# Shaping a minibinder against TfoX

A phenylalanine sits on a loop of the bacterial competence protein TfoX, beside a methionine. Nearby, a second loop mixes leucines with positively charged lysines. A 94-residue helical minibinder is modelled against this surface.

Target sequence: MDQLDRLEQVRCRAMFGGYGLYRGANFFGIISRGRLYFKTDAKSRLNYTGLGMKPFRPTRKLTLKSYYQVPVEILEDADRLTQWARQAVACSKAQGKKA

Starting binder: DNNDEEAFLINLIAPLLSEKGMAEKLKENKEQLEAVMRIVRKLRKKAKSEKDLKKRFKKLVKKYKKNNDVEISDKEIDKMAEKLPKLEKILKKQ

The two are predicted to dock like this:
């Protein structure tokens, strides 16, 4: 969580099995079982899959393909983490406009 | 609004799929419980019957699945809908 301090107005809320990350009204990330997942779209997802990251599976029978695990190398680089988090927020905003 | 769908999926659907101890885990955090109950109340307000409640739930999950690249079978969606009235009763017993 402290790695995201550069991204202003991030809130962390407890949820079943972990924590949800919000920036304003935008739910953009998940912390579960010691792993961080960010919201993706079809384009940004390629950055995650290209590094071998897997989608979030809260149960064996449910896969949230729009959320992918953030690689350790990104987690350890505050600038890159912030950039990927901003992209995740943008993905969340775009998704909400479809409703 | 747009984030209610993510909260709906994680806070409502994941517990339904993970039956054992789900109500206990939700009761541990009042914020989580309120979020789940808000979603359930929205569905109940519009529902004309238990059958209609389940139908509306399935429709919401299918819409969410389509819009968010969610992989879940129709069989699993049906199973979740069948558990919804029981979950609602447990959460209201508060």
């Amino acid at each position: 969580m402290d790695q995201l301090d550069r991204l202003e107005q991030v809130r962390c809320r407890a949820m079943f099995g972990g924590y949800g990350l919000y920036r304003g009204a935008n739910f953009f990330g998940i912390i579960s079982r010691g792993r961080l997942y960010f919201k993706t779209d079809a384009k940004s997802r390629l950055n995650y899959t290209g590094l071998g990251m897997k989608p979030f599976r809260p149960t064996r029978k449910l896969t949230l393909k729009s959320y992918y695990q953030v690689p350790v190398e990104i987690l350890e680089d505050a600038d890159r983490l912030t950039q990927w988090a901003r992209q995740a927020v943008a993905c969340s905003k775009a998704q909400g406009k479809k409703a | 609004d747009n984030n209610d769908e993510e909260a709906f999926l994680i806070n409502l659907i994941a517990p339904l799929l993970s039956e054992k101890g789900m109500a206990e885990k939700l009761k541990e955090n009042k914020e989580q419980l309120e979020a789940v109950m808000r979603i359930v109340r929205k569905l109940r307000k519009k529902a004309k019957s238990e059958k209609d409640l389940k139908k509306r739930f399935k429709k919401l999950v299918k819409k969410y699945k389509k819009n968010n690249d969610v992989e879940i079978s129709d069989k699993e969606i049906d199973k979740m809908a069948e558990k919804l009235p029981k979950l609602e009763k447990i959460l209201k017993k508060q």

Every structure and binding effect here is computed, and none is measured. Substitutions are always in the binder, and each trial is compared with the working design, the best one so far.

## Trial 1

Binder N3, in helix 1, hydrogen-bonds to target A25, F27 and S92, while binder L17 and I72 lean on target L62. Would ordering N3→L, L17→P and I72→Y give me a better binder?

No, the prediction is a worse one, with no reliable placement on the target. Leucine lacks asparagine's hydrogen-bonding group and proline may distort helix 1, but the effects cannot be separated.

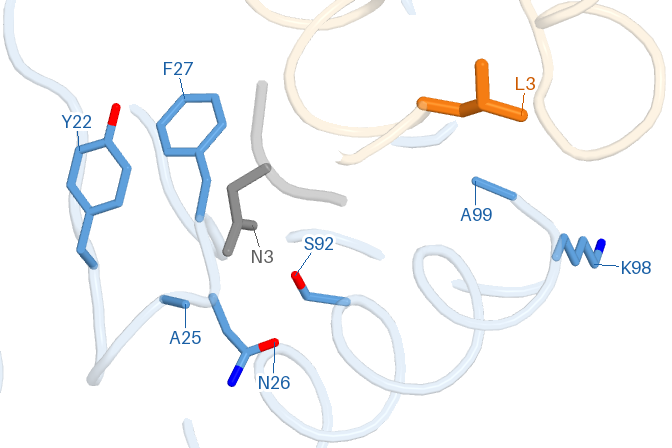
N3→L near target A25, N26, F27 and S92, overlaid on the earlier pose, with the old side chain gray, the new one orange and target residues blue. Only one of the repeated predictions is pictured each time, with dashes for its possible hydrogen bonds; only those that persist from model to model count as bonds in the text.

## Trial 2

Binder E6, in helix 1, forms a salt bridge with target K39 and a hydrogen bond with target Y67. Does E6→Y improve affinity?

No, predicted affinity is poorer, and the binding arrangement becomes uncertain. A bulky, neutral ring probably cannot replace a carboxylate beside the lysine.

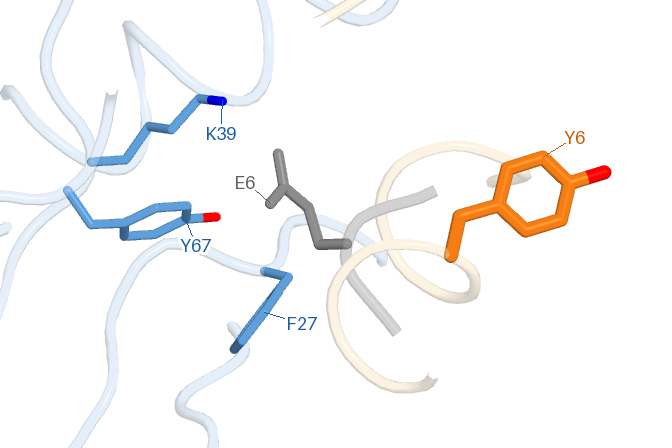
E6→Y beside target F27, K39 and Y67.

## Trial 3

Binder A14, in helix 1, touches target F16. In helix 4, N67 grazes target Q95 and N68 hydrogen-bonds to target K39 and S66. Do A14→L, N67→D and N68→Y undermine what the working design does well?

No, they are predicted to build on it, and all are kept. L14 reaches target F16, P58 and L62, while D67's backbone bonds to target Q95 and Y68 rests against it. Leucine plausibly fills space between the target's loops, though the credit may be shared.

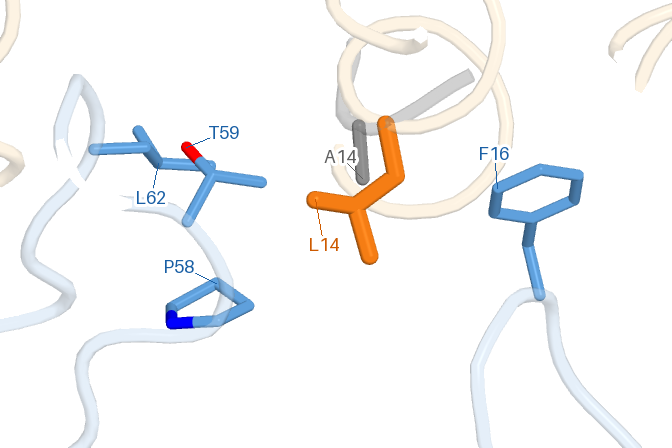
A14→L among target F16, P58, T59 and L62.

## Trial 4

Binder I10, in helix 1, nestles among target M15, F27 and L64, and binder D67 and Y68 meet target Q95. Do I10→V, D67→F and Y68→W do anything to binding?

Yes, they greatly weaken predicted binding, leaving no dependable pose. Valine may underfill the hydrophobic patch, or the larger rings may crowd helix 4.

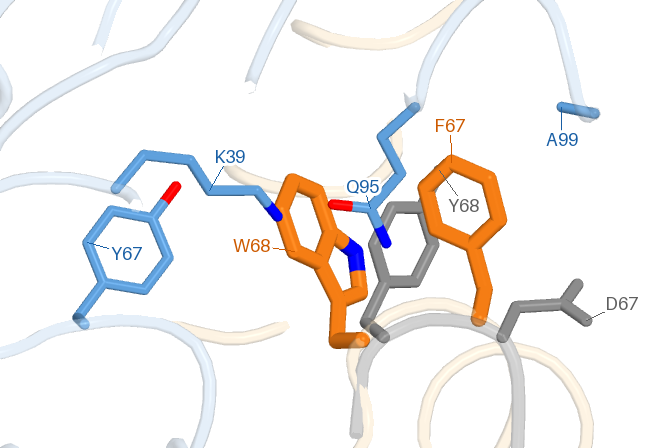
Y68→W and D67→F near target K39, Y67 and Q95.

## Trial 5

Binder L14 touches target F16, P58 and L62, while loop residues D69 and E71 form salt bridges with target R45 and K65. Would L14→M, D69→M and E71→M make a better binder?

No, a worse one is expected. M14 trades target L62 for T59. The binder loop keeps its backbone hydrogen bonds but loses its salt bridges, which may contribute to the decline.

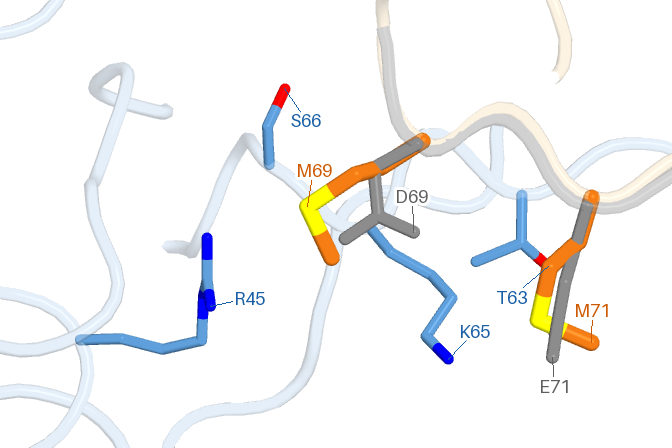
D69→M and E71→M along target R45, T63, K65 and S66.

## Trial 6

Binder E6 pairs with target K39, binder P15 touches target F16, and E31 in helix 3 pairs with target R13. Do E6→Q, P15→F and E31→R raise affinity?

No, computed affinity is about equal, so none is kept. Q6 only brushes target K39 and Y67, F15 meets target F16, and R31 lies against target A14. New packing may offset the lost salt bridges.

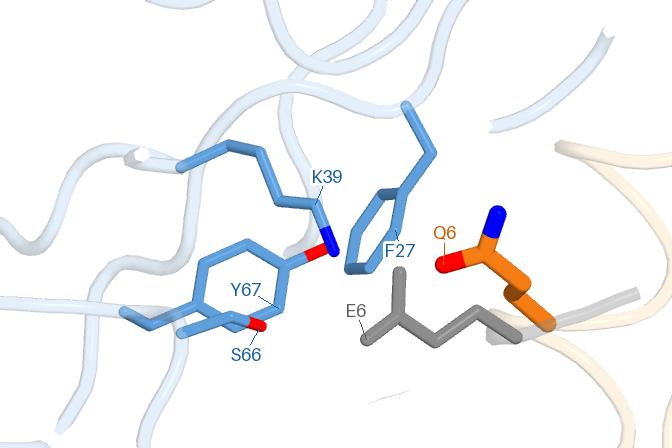
E6→Q near target F27, K39 and Y67.

## Trial 7

Binder Q32, in helix 3, lies against target M15 and F16 and hydrogen-bonds to the methionine's backbone. Does Q32→V undermine the working design?

No, it improves predicted binding and is carried forward. Valine gives up the hydrogen bond but covers target A14 as well as M15 and F16. A compact nonpolar side chain apparently suits this greasy patch better than an amide.

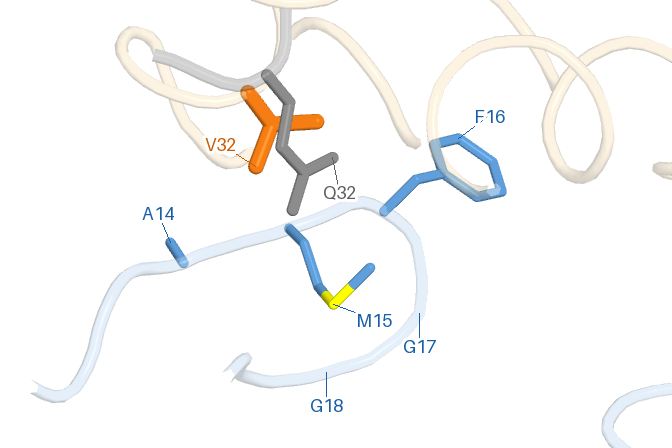
Q32→V against target A14, M15 and F16.

## Trial 8

Binder E31 skims target R13 and A14, binder Y68 rests on target Q95, and E76 in helix 5 forms a salt bridge with target K61. Do E31→D, Y68→E and E76→K affect binding at all?

Yes, modelled binding is far weaker, and no trustworthy complex emerges. K76 may repel target K61, and losing the tyrosine ring could add to the cost.

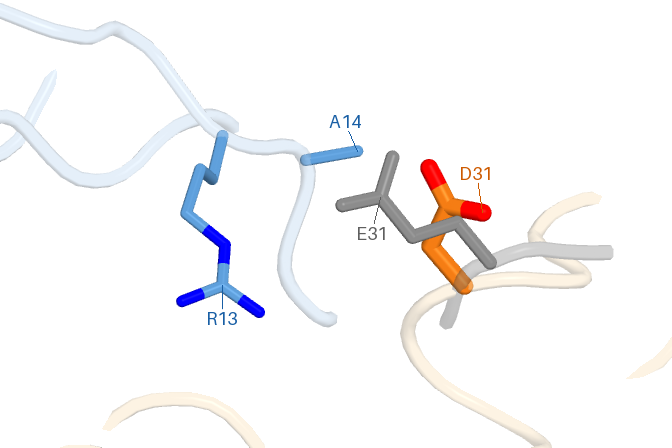
E31→D near target R13 and A14, overlaid on the earlier pose.

## Trial 9

Binder L17 touches target L62, loop residue E19 has no lasting partner, and E71 runs along target T63 and K65. Would ordering L17→Y, E19→L and E71→M get me a better binder?

No, a far worse one is predicted. Y17 meets target T59 instead, and binder L14 also leaves target L62, while M71 preserves the backbone bond. Uncovering that target leucine is a possible cause.

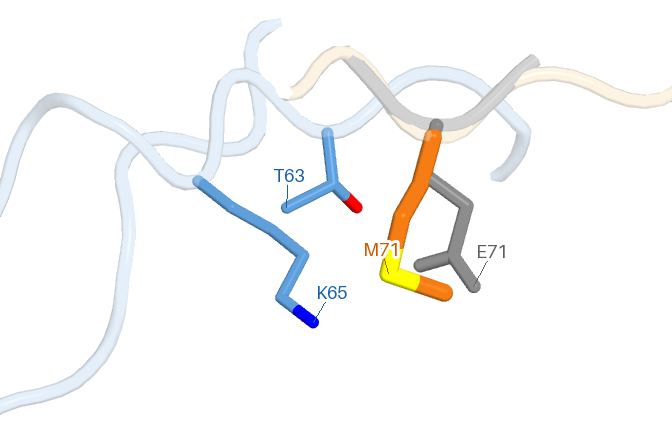
E71→M beside target T63 and K65.

## Trial 10

Binder P15, in helix 1, touches target F16, whereas terminal D1 and V36 in helix 3 make no consistent contact. Do D1→S, P15→V and V36→L give better affinity?

Yes, predicted affinity is better, and all join the working design. V15 stays on target F16, binder I13 gains target L62 as L14 releases it, and binder E31 and E71 bond to target A14 and K65. Removing proline may steady the helix, but no substitution is isolated.

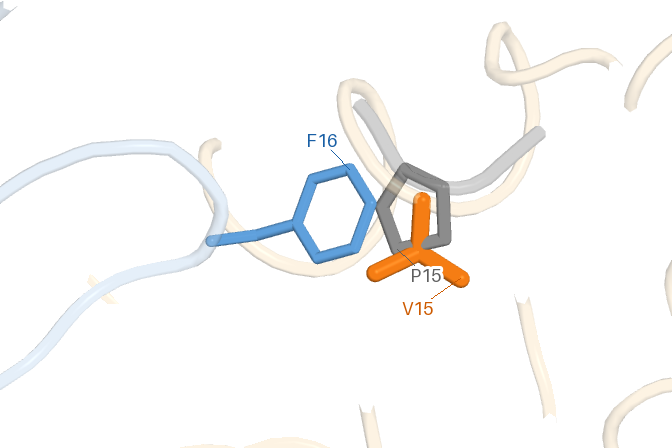
P15→V next to target F16.

## Trial 11

Binder E31 bonds to target A14's backbone, D67 grazes target Q95, and E71 pairs with target K65. Do E31→D, D67→E and E71→R undermine the interface?

No, the variant keeps pace in the prediction, though it is not adopted. D31 loses its bond, E67's backbone bonds to target Q95, and R71 keeps its backbone link to target T63 while adding a side-chain bond. Backbone pairing may matter more than charge at position 71.

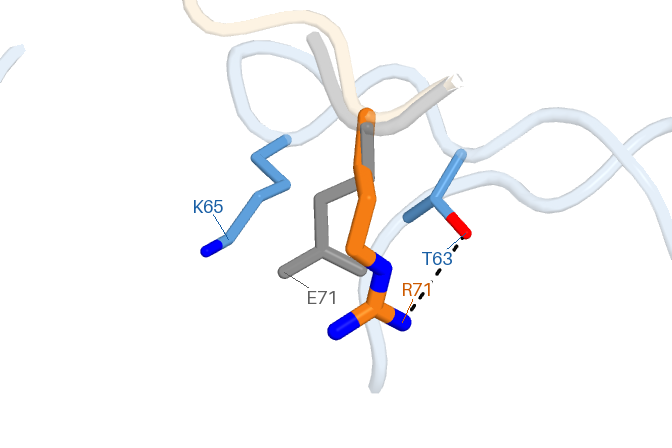
E71→R beside target T63 and K65.

## Trial 12

Binder N11, in helix 1, touches target M15 and bonds to target F16's backbone. Binder E31 and E76 engage target A14 and K61. Do N11→S, E31→L and E76→R change binding?

Yes, computed binding weakens sharply. The binder shifts, S11 lands on target L64, and binder N3 loses its hydrogen bonds. R76 now faces the like charge of target K61, and either this or the lost backbone contacts could be responsible.

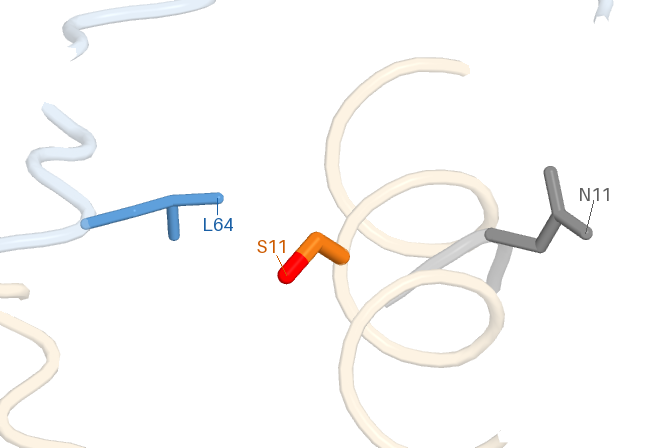
N11→S near target L64, with the old binder overlaid on the new pose.

## Trial 13

Binder N11 holds target M15 and F16, loop residue G21 has no regular contact, and K25 in helix 2 touches target F16. Would N11→L, G21→I and K25→A yield a better binder?

No, a much worse one is expected. I21 and A25 both touch target F16, but L11 loses its hold and the binder shifts. As in trial 12, this hints that N11's hydrogen bond helps position helix 1.

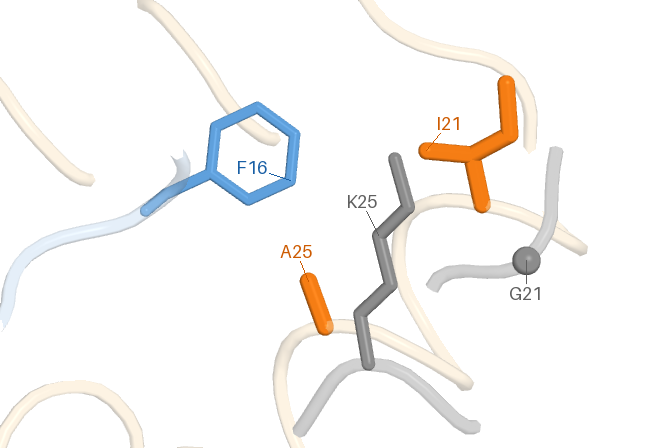
K25→A and G21→I around target F16.

## Trial 14

Binder L14 sits against target F16 and P58. Does L14→K bring better affinity?

No, predicted affinity is far poorer, without a credible pose. Burying a charge between these nonpolar rings probably strips away its water and offers nothing in return.

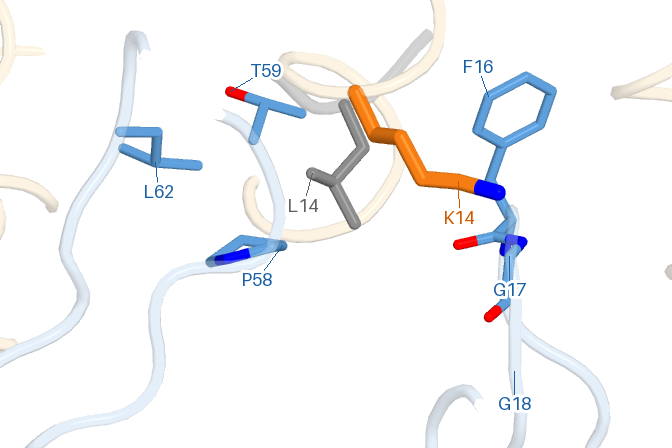
L14→K among target F16, P58 and L62, overlaid on the earlier pose.

## Trial 15

Binder L14 contacts target F16 and P58, loop residue N29 brushes target A14, and E76 pairs with target K61. Do L14→D, N29→D and E76→Q undermine the working design?

Yes, severely, according to the prediction. D14 bonds to target F16's backbone and D29 pairs with target R13, but Q76 scarcely reaches target K61, and binder N11 and V15 lose their contacts. The new polar links seem unable to repay those losses.

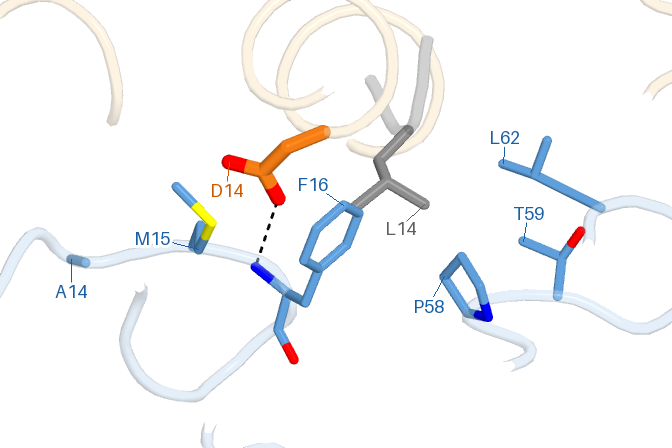
L14→D near target M15, F16, P58 and L62.

## Trial 16

Binder I13, in helix 1, leans on target L62. Does I13→V do anything to binding?

Not really: it is predicted to be neutral, and isoleucine stays. Valine still reaches target L62, and binder L14 regains it, so the missing methyl group appears dispensable.

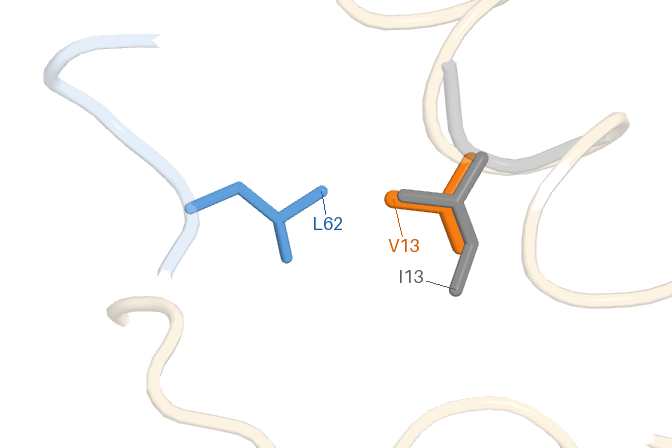
I13→V against target L62.

## Trial 17

Binder V15 rests on target F16. Would ordering V15→I give me a better binder than I have now?

No, an equivalent one is predicted, so valine remains. Isoleucine touches the same ring, suggesting that its extra bulk finds little more to cover.

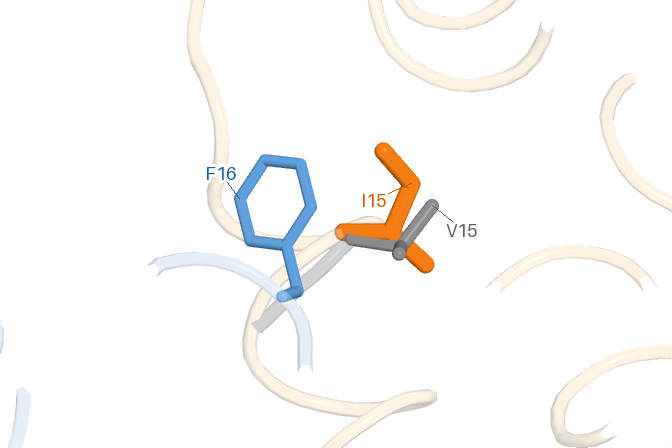
V15→I next to target F16.

## Trial 18

Binder E19 and E76 both form salt bridges with target K61 in the working design, and binder N29 skims target A14. Do E19→L, N29→V and E76→S improve affinity?

No, modelled affinity is far poorer. L19 and V29 find no stable partner, S76 hardly meets target K61, and binder L14 leaves target F16. Depriving the lysine of its acidic partners is a likely contributor.

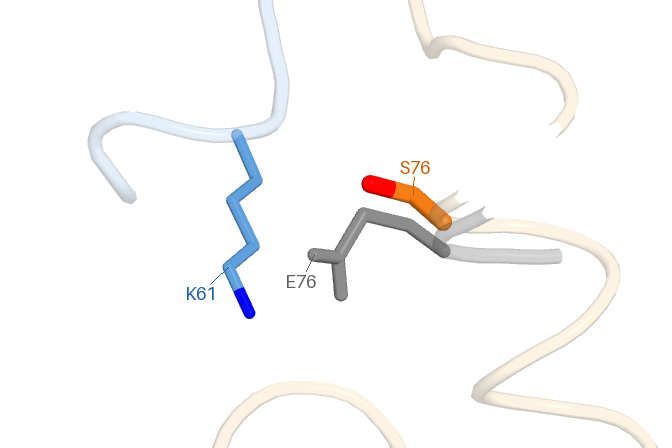
E76→S near target K61.

## Trial 19

Binder A7, in helix 1, fits against target F27, loop residue I72 touches target L62, and E76 pairs with target K61. Do A7→I, I72→K and E76→K undermine binding?

Yes, predicted binding suffers greatly, and the binder has no convincing placement. Isoleucine may crowd target F27, while the new lysines would bring positive charge toward target L62 and K61.

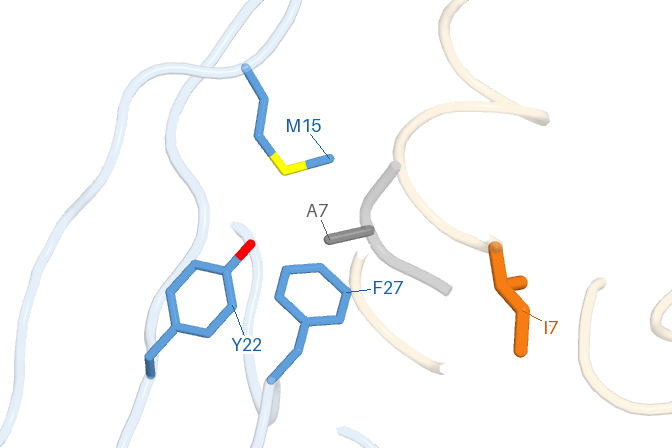
A7→I near target M15, Y22 and F27, overlaid on the earlier pose.

## Which design comes out on top?

The working design from trial 10 is the best overall. It carries D1→S, A14→L, P15→V, Q32→V, V36→L, N67→D and N68→Y. It is predicted to bind far better than the start, with a confidently modelled interface.

Final binder: SNNDEEAFLINLILVLLSEKGMAEKLKENKEVLEALMRIVRKLRKKAKSEKDLKKRFKKLVKKYKKDYDVEISDKEIDKMAEKLPKLEKILKKQ

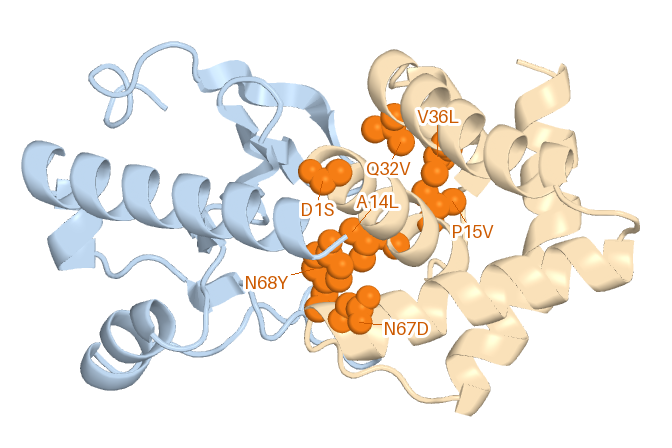
The final complex, with the target pale blue, the binder pale orange and side chains that differ from the start as orange spheres.

## What does this target want from a binder?

The predictions favor nonpolar cover around target M15, F16 and P58, supplied by binder L14, V32 and a valine or isoleucine at 15. Single substitutions give the firmest evidence: valine beats glutamine at 32, and leucine far outperforms lysine at 14. Aliphatic side chains at binder 10, 13, 17, 70 and 72 extend the cover over target L62 and L64.

Around that core, the predictions favor specific polar partners: binder N11 for target F16's backbone, binder N3 for target N26 and S92, and acids facing target K39 (binder 6), R45 (binder 69) and K61 (binder 19 and 76). Every variant that replaces E76 fares far worse, although each carries other substitutions too. Binder 69 and 71 also pair backbone to backbone with target K65 and T63.

The predictions disfavor charge at binder 14 and tyrosine at 6. With less certainty, because the substitutions come in groups, they also argue against replacing N11, uncovering target L62 and placing positive charge opposite target K61.